# Side-chain swaps in a minibinder against a Fluviispira sanaruensis PAS domain-containing protein

Target sequence: MMDIIMILSNINNYFDFKEIHTLCPFGQNDMFSIVNILSEVLFASEGLKNFLGITDEEIIGKSSYDFTLQVENHEISETHGKLITEIGIVTKIKFRLIHKSGELFWVESTAKSFTQKNSEDTMFFCLMKQIHCF

Starting minibinder, 66 residues: SNRETLERLFEEALRYLRERNLKLPPEHKAMIFSAAEYSSDALAEQIAAFISVFPQIARALERKAQ

The site combines a helical stretch of the target, including His74, Ser77, Glu78 and Ile84, with a loop bearing Ile37 and Leu38 and strands bearing Glu40, Asp121 and Thr122. The binder meets it with helices 2 and 3. All structures and binding changes here are computed predictions, not experimental observations. Each round starts from the best design so far, and only swaps that improve on it are kept.

## Round 1: Ser34Arg and Leu61Ala

Binder Ser34, in helix 2, rests against target His74, and Leu61, in helix 3, against target Leu38. With both swapped, predicted binding is reduced. No reliable bound arrangement emerges; crowding by arginine or loss of leucine's hydrophobic contact could be responsible.

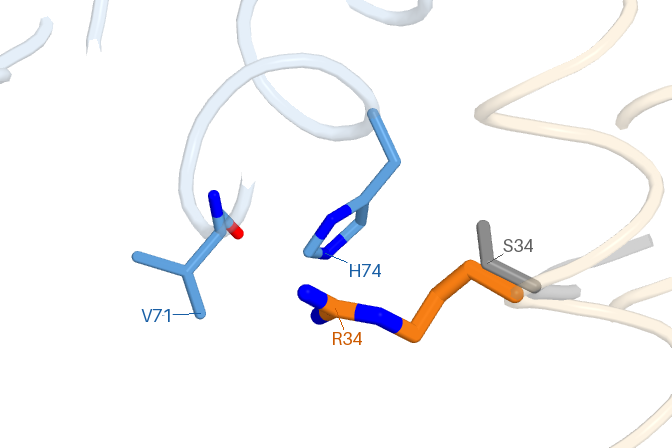
Ser34Arg overlaid on the earlier complex, with the old side chain gray, the new one orange, and target Val71 and His74 blue. In every panel, a dashed line is a polar contact in that particular model; the discussion ignores those that don't recur across predictions.

## Round 2: Ile57Val and Lys64Glu

In binder helix 3, Ile57 grazes target Ile37 and Leu38, while Lys64 forms a salt bridge with target Glu40. The double swap is a poorer predicted binder, and its placement is uncertain. Repulsion between the glutamates is plausible, though the smaller valine may also contribute.

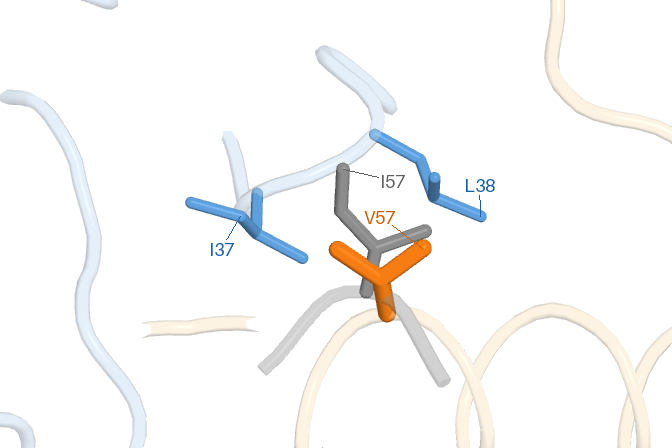
Ile57Val beside target Ile37 and Leu38.

## Round 3: Arg59Phe

Arg59, in binder helix 3, pairs with target Asp121. Phenylalanine here comes out behind in the prediction. Its contacts cannot be assigned with confidence, but an uncharged ring cannot replace the salt bridge, which may explain the loss.

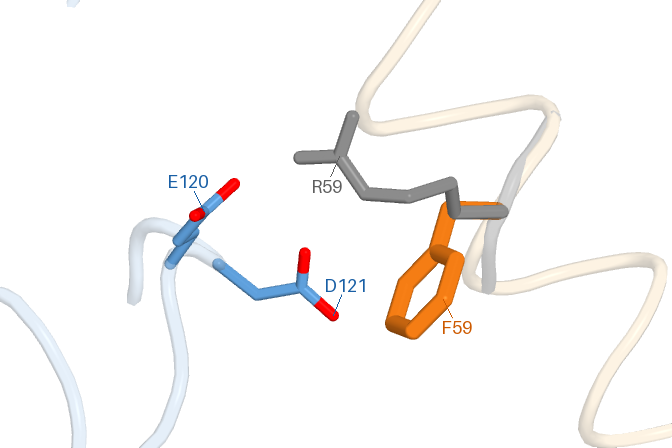
Arg59Phe overlaid on the earlier complex, with target Glu120 and Asp121.

## Round 4: Lys64Arg

This swap puts arginine in place of the binder lysine that pairs with target Glu40. Predicted binding is essentially unchanged. Arginine keeps the salt bridge, suggesting that either positive side chain serves. Elsewhere, binder Glu45 comes near the like-charged target Glu86.

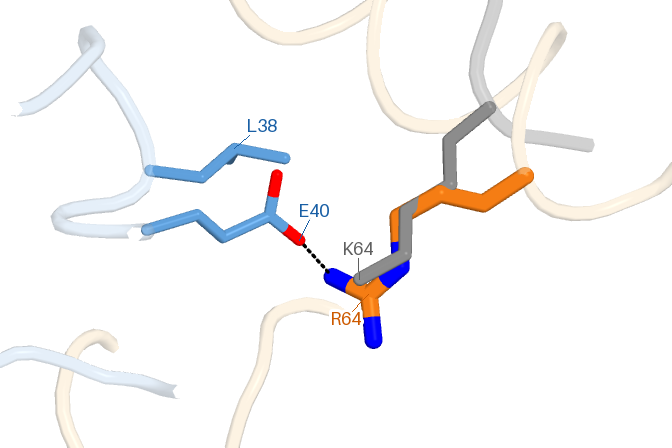
Lys64Arg with target Leu38 and Glu40.

## Round 5: Tyr38Lys

Binder Tyr38, in helix 2, only brushes target His74. Changing it to lysine is predicted to be harmless, though no gain. Lysine finds no lasting partner, and the tyrosine probably has little contact to lose in this arrangement.

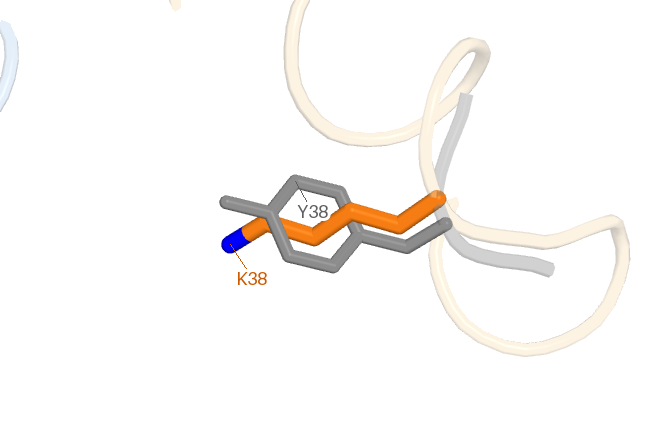
Tyr38Lys, with the old binder overlaid on the new complex and no target residue near enough to draw.

## Round 6: Glu27Ala

Glu27, in binder helix 2, hydrogen-bonds to target Ser63 and lies against target Tyr65. With alanine, predicted affinity stays about level. The Tyr65 contact survives without the hydrogen bond, so that bond appears dispensable. The starting sequence remains the best design so far.

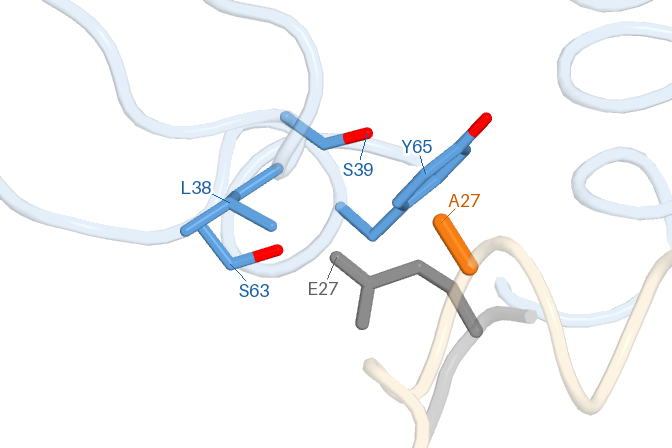
Glu27Ala with target Leu38, Ser39, Ser63 and Tyr65.

## Round 7: Ala60Ile

Ala60, in binder helix 3, touches target Leu38. The isoleucine variant is a far better predicted binder, and the swap is carried forward.

Ile60 reaches target Ile37 and Asp121, and binder Ile57 settles against target Leu38. Binder Glu27 and Leu61 lose their respective contacts with target Tyr65 and Leu38. The larger, branched side chain probably fills space beside the hydrophobic loop that a methyl group leaves open.

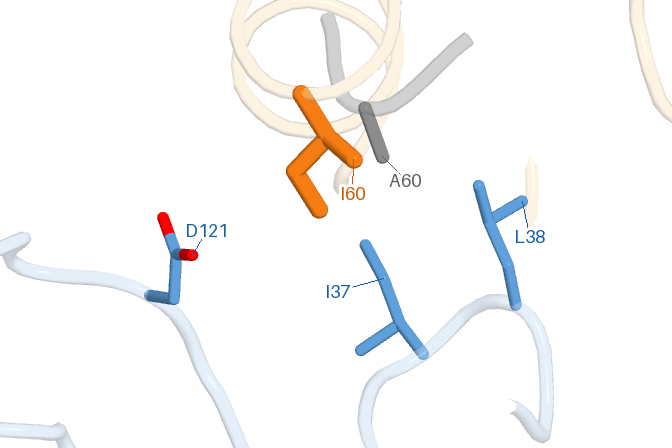
Ala60Ile with target Ile37, Leu38 and Asp121.

## Round 8: Ser39Ala

Binder Ser39 sits in the loop between helices 2 and 3, with no persistent target contact. Alanine makes predicted affinity much lower.

It finds no target partner either, but the binder shifts. Binder Met31 leaves target Tyr65 and Asn73, and binder Tyr38 leaves target His74, although other contacts form, including the salt bridge from binder Arg59 to target Asp121. The effect seems indirect: serine may support the turn that positions the helices.

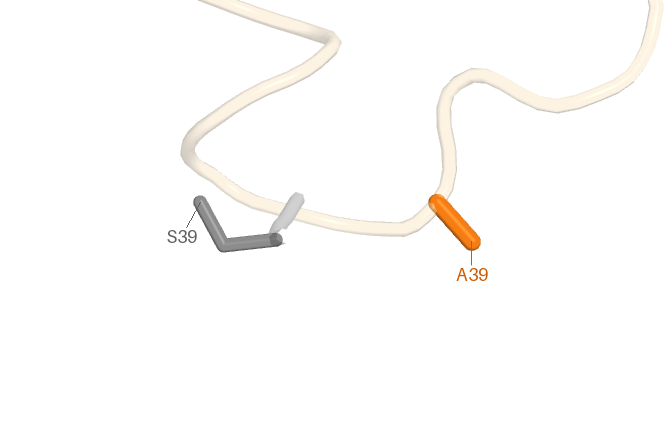
Ser39Ala, with the old binder overlaid on the new complex and no target residue within drawing range.

## Round 9: Tyr38His

In the best design so far, binder Tyr38 leans on target His74. Histidine in its place is predicted to be harmful. It still touches His74, and binder Arg59 gains a salt bridge with target Asp121, so the contacts do not explain the decline.

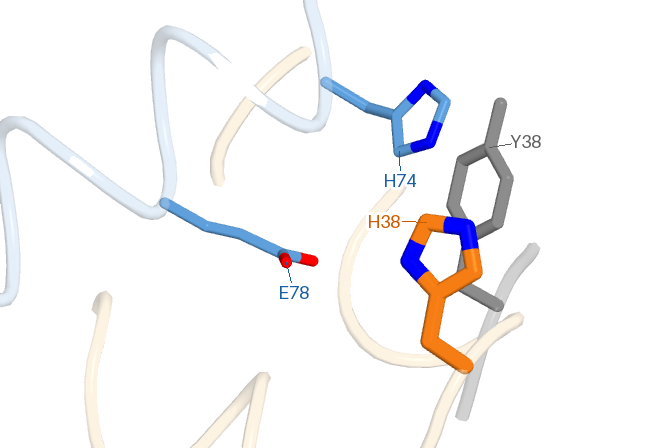
Tyr38His with target His74 and Glu78.

## Round 10: His28Phe and Val53Gln

Binder His28, in helix 2, contacts target Leu38, and Val53, in helix 3, sits against target Ile37 and Ile84. Predicted binding is improved by the pair, and both swaps join Ile60 in the best design so far.

Phe28 stays on Leu38, while Gln53 keeps Ile37, gives up Ile84 and hydrogen-bonds to target Thr122. The binder repositions: its Tyr38 trades target His74 for a hydrogen bond to target Glu78, its Met31 leaves target Tyr65 and Asn73 and gains target Gly81, and its Glu27 regains target Tyr65. A more hydrophobic ring and new hydrogen bonds could both help, but neither swap is tested alone.

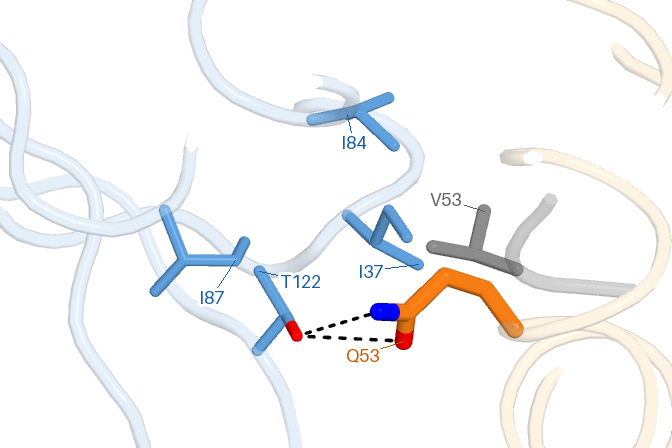
Val53Gln with target Ile37, Ile84, Ile87 and Thr122.

## Round 11: Tyr38His

Binder Tyr38 now lies against target Glu78 and hydrogen-bonds to it. The histidine variant comes out behind in the prediction. His38 holds no stable contact, and binder Glu45 and Gln46 lose target Thr85 and Gly81, respectively. Histidine may be too short to stand in for tyrosine, which seems to matter once it is properly engaged with the target.

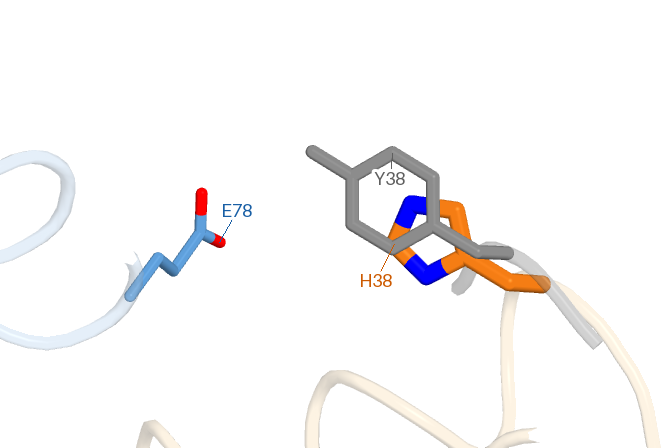
Tyr38His beside target Glu78.

## Round 12: Gln56Arg

Gln56, in binder helix 3, fits against target Ile37 and Asp121 and hydrogen-bonds to the backbone of target Thr122. Arginine sharply reduces predicted binding and leaves no dependable model of the complex. Despite the nearby aspartate, this spot probably suits the length and bonding geometry of an amide better than a long, charged side chain.

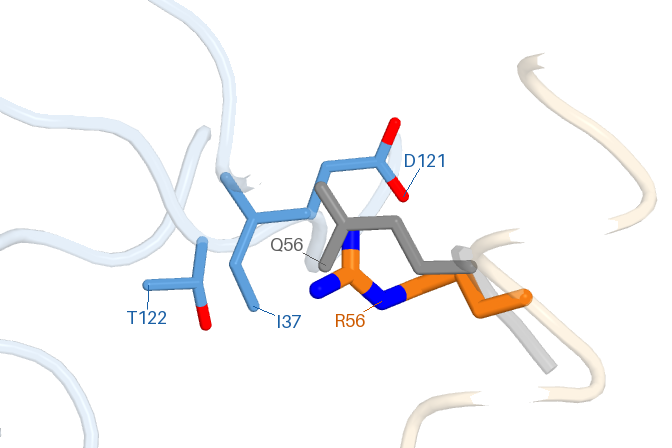
Gln56Arg overlaid on the earlier complex, with target Ile37, Asp121 and Thr122.

## Round 13: Tyr38His and Ile60Ala

Binder Tyr38 bonds to target Glu78, and binder Ile60 now nestles against target Asn36 and Leu38. Swapping both gives a much poorer predicted binder.

The binder shifts, with His38 on target His74 and Ala60 on target Leu38. Its Pro25, Met31 and Glu45 lose target Leu38, Gly81 and Thr85, respectively, while some earlier contacts return. The drop exceeds that for Tyr38His alone, suggesting that isoleucine's bulk still matters.

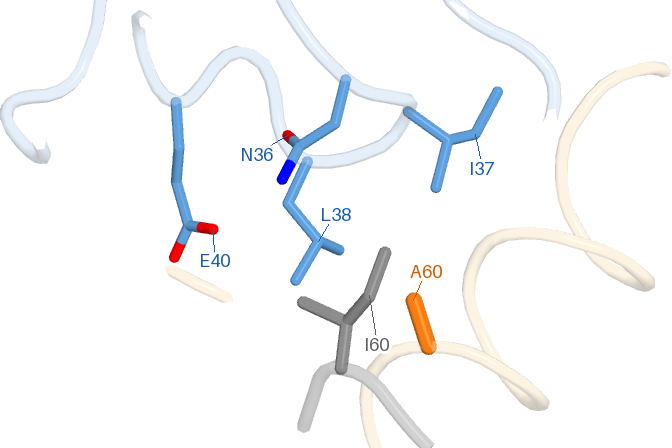
Ile60Ala with target Asn36, Ile37, Leu38 and Glu40.

## Round 14: Ala42Asn

Ala42, early in binder helix 3, has no regular partner on the target. Asparagine here is predicted to be very harmful. It gains no partner of its own, and although binder Ser34 picks up target Glu78, binder Glu45 and Gln46 lose target Thr85 and Gly81. Asparagine is larger and favors helices less than alanine, so it may disturb this end of the helix.

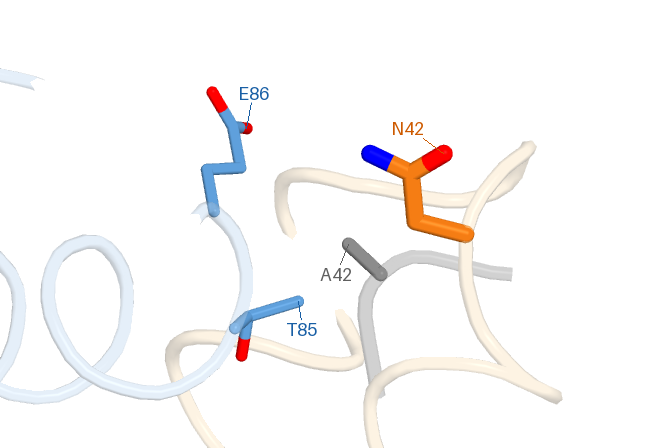
Ala42Asn near target Thr85 and Glu86, with the old binder overlaid on the new complex.

## Round 15: Ser39Ala and Ile60Ala

The binder's loop residue Ser39 makes no sustained target contact, whereas its Ile60 touches target Asn36 and Leu38. Predicted affinity is far lower with alanine at both positions. No convincing placement is found. Earlier rounds suggest that either swap could contribute, but their shares cannot be separated.

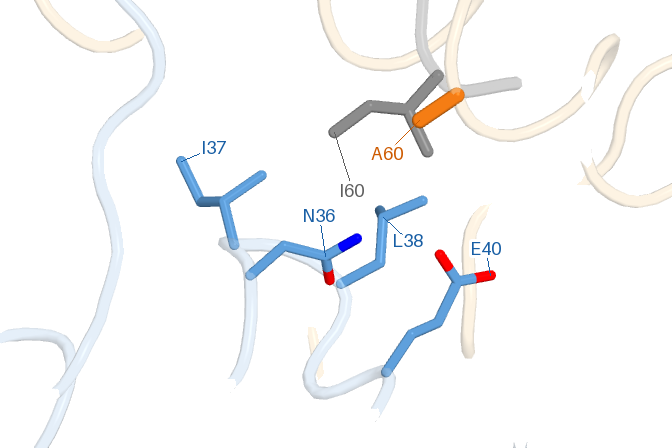
Ile60Ala beside target Asn36, Ile37, Leu38 and Glu40.

## Round 16: Tyr38His and Ser39Ala

These swaps replace binder Tyr38, the partner of target Glu78, and the adjacent Ser39, which lacks a steady partner. The variant comes out far behind in the prediction.

In the shifted complex, His38 merely skims target Lys82 and Ala39 remains unengaged. Binder Ser34 gains target Glu78, while binder Glu45 and Gln46 lose target Thr85 and Gly81. A larger loss than with Tyr38His alone fits a structural role for the serine.

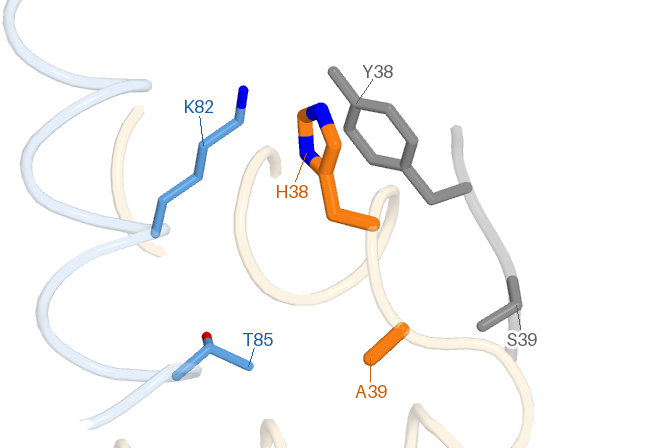
Tyr38His and Ser39Ala near target Lys82 and Thr85, with the old binder overlaid on the new complex.

## Round 17: Gln46Glu

Gln46, in binder helix 3, lies over target Gly81 and hydrogen-bonds to its backbone. Predicted binding is greatly reduced by glutamate.

Glu46 makes no lasting contact. Binder Tyr38 also loses its bond to target Glu78, and binder Glu45 and Ala49 lose target Thr85 and Ile84, respectively. Glutamate has nearly the same shape as glutamine but cannot donate a hydrogen bond to a backbone carbonyl. That, perhaps with repulsion from Glu78, is the likely cause.

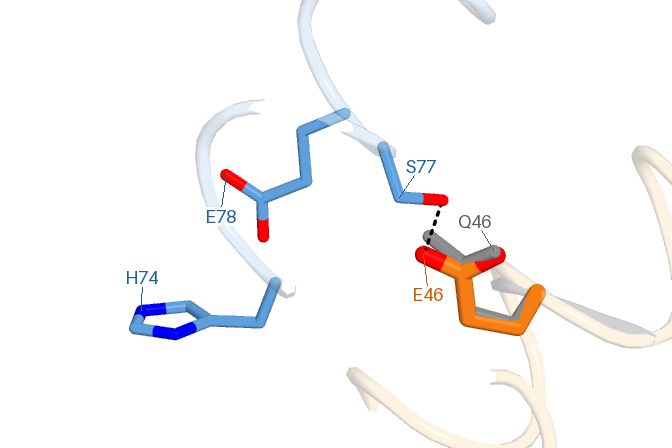
Gln46Glu near target His74, Ser77 and Glu78, with the old binder overlaid on the new complex.

## Round 18: Met31Thr

Met31, in binder helix 2, stretches across target Ser77, His80, Gly81 and Ile84. Threonine makes the design a poorer predicted binder. It touches only Ser77, adding a hydrogen bond to that residue's backbone. The bond apparently cannot make up for methionine's long, nonpolar reach.

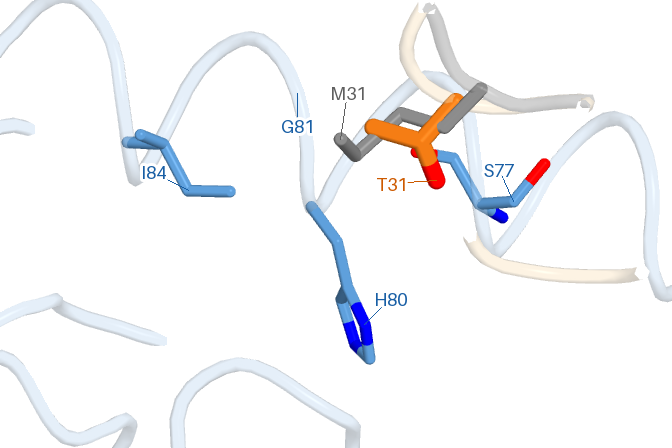
Met31Thr with target Ser77, His80, Gly81 and Ile84.

## Round 19: Pro55Ser and Ile60Ala

In binder helix 3, Pro55 has no consistent target contact, while Ile60 rests on target Asn36 and Leu38. Together, the swaps are predicted to be strongly harmful, and the bound arrangement is uncertain. Losing isoleucine's bulk is a plausible cause, but Pro55Ser is never tested alone and could alter the helix's shape.

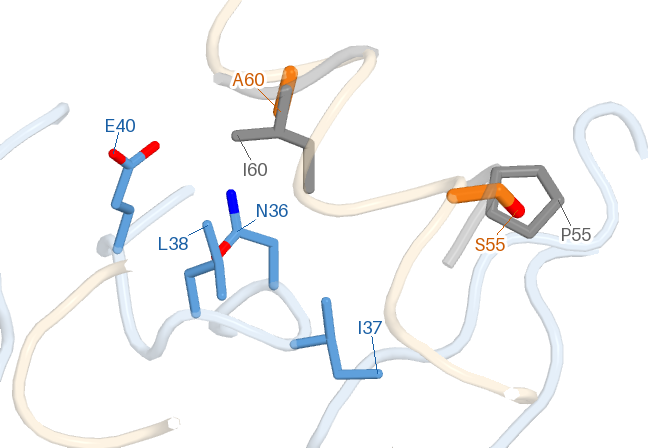
Ile60Ala and Pro55Ser overlaid on the earlier complex, with target Asn36, Ile37, Leu38 and Glu40.

## Final design: His28Phe, Val53Gln and Ala60Ile

The overall best is the design from round 10. It is a far better predicted binder than the start, and its interface is modelled with confidence.

Final sequence: SNRETLERLFEEALRYLRERNLKLPPEFKAMIFSAAEYSSDALAEQIAAFISQFPQIARILERKAQ

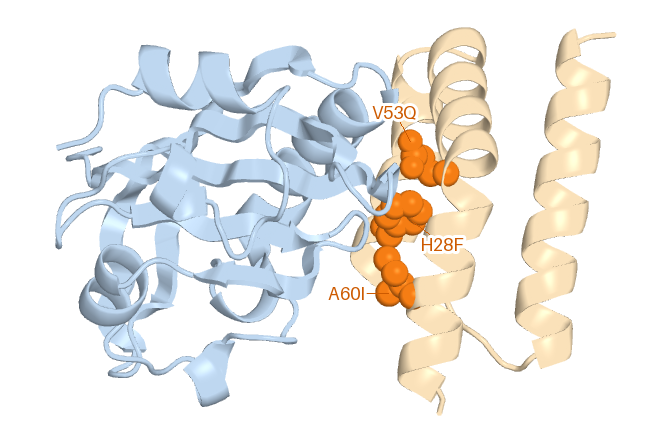
The whole final complex, with the target pale blue, the binder pale orange, and the His28Phe, Val53Gln and Ala60Ile side chains as orange spheres.

## What this target wants from a binder

The predictions favor hydrophobic cover around target Ile37 and Leu38. Isoleucine at binder position 60 gives the clearest single gain, and binder Pro25, Phe28, Ile57 and Leu61 join it around Leu38. Along the target's helical stretch, they favor a long nonpolar side chain such as methionine at binder position 31, and tyrosine over histidine at binder position 38.

Neutral amides appear to suit the polar contacts: binder Gln46 and Gln56 bond to the backbones of target Gly81 and Thr122. Binder Gln53 also bonds to Thr122, though its predicted benefit is seen only together with Phe28. Positive charge is favored opposite target Asp121 and Glu40, with arginine at binder position 59 and lysine or arginine at 64. Binder position 27 tolerates alanine in the starting design.

The predictions argue against shrinking binder positions 31 or 60, placing glutamate at 46 or arginine at 56, and giving up the positive charge at 59. They also favor keeping binder Ser39 and Ala42: neither has a steady hold on the target, yet Ser39Ala and Ala42Asn each greatly lower predicted affinity.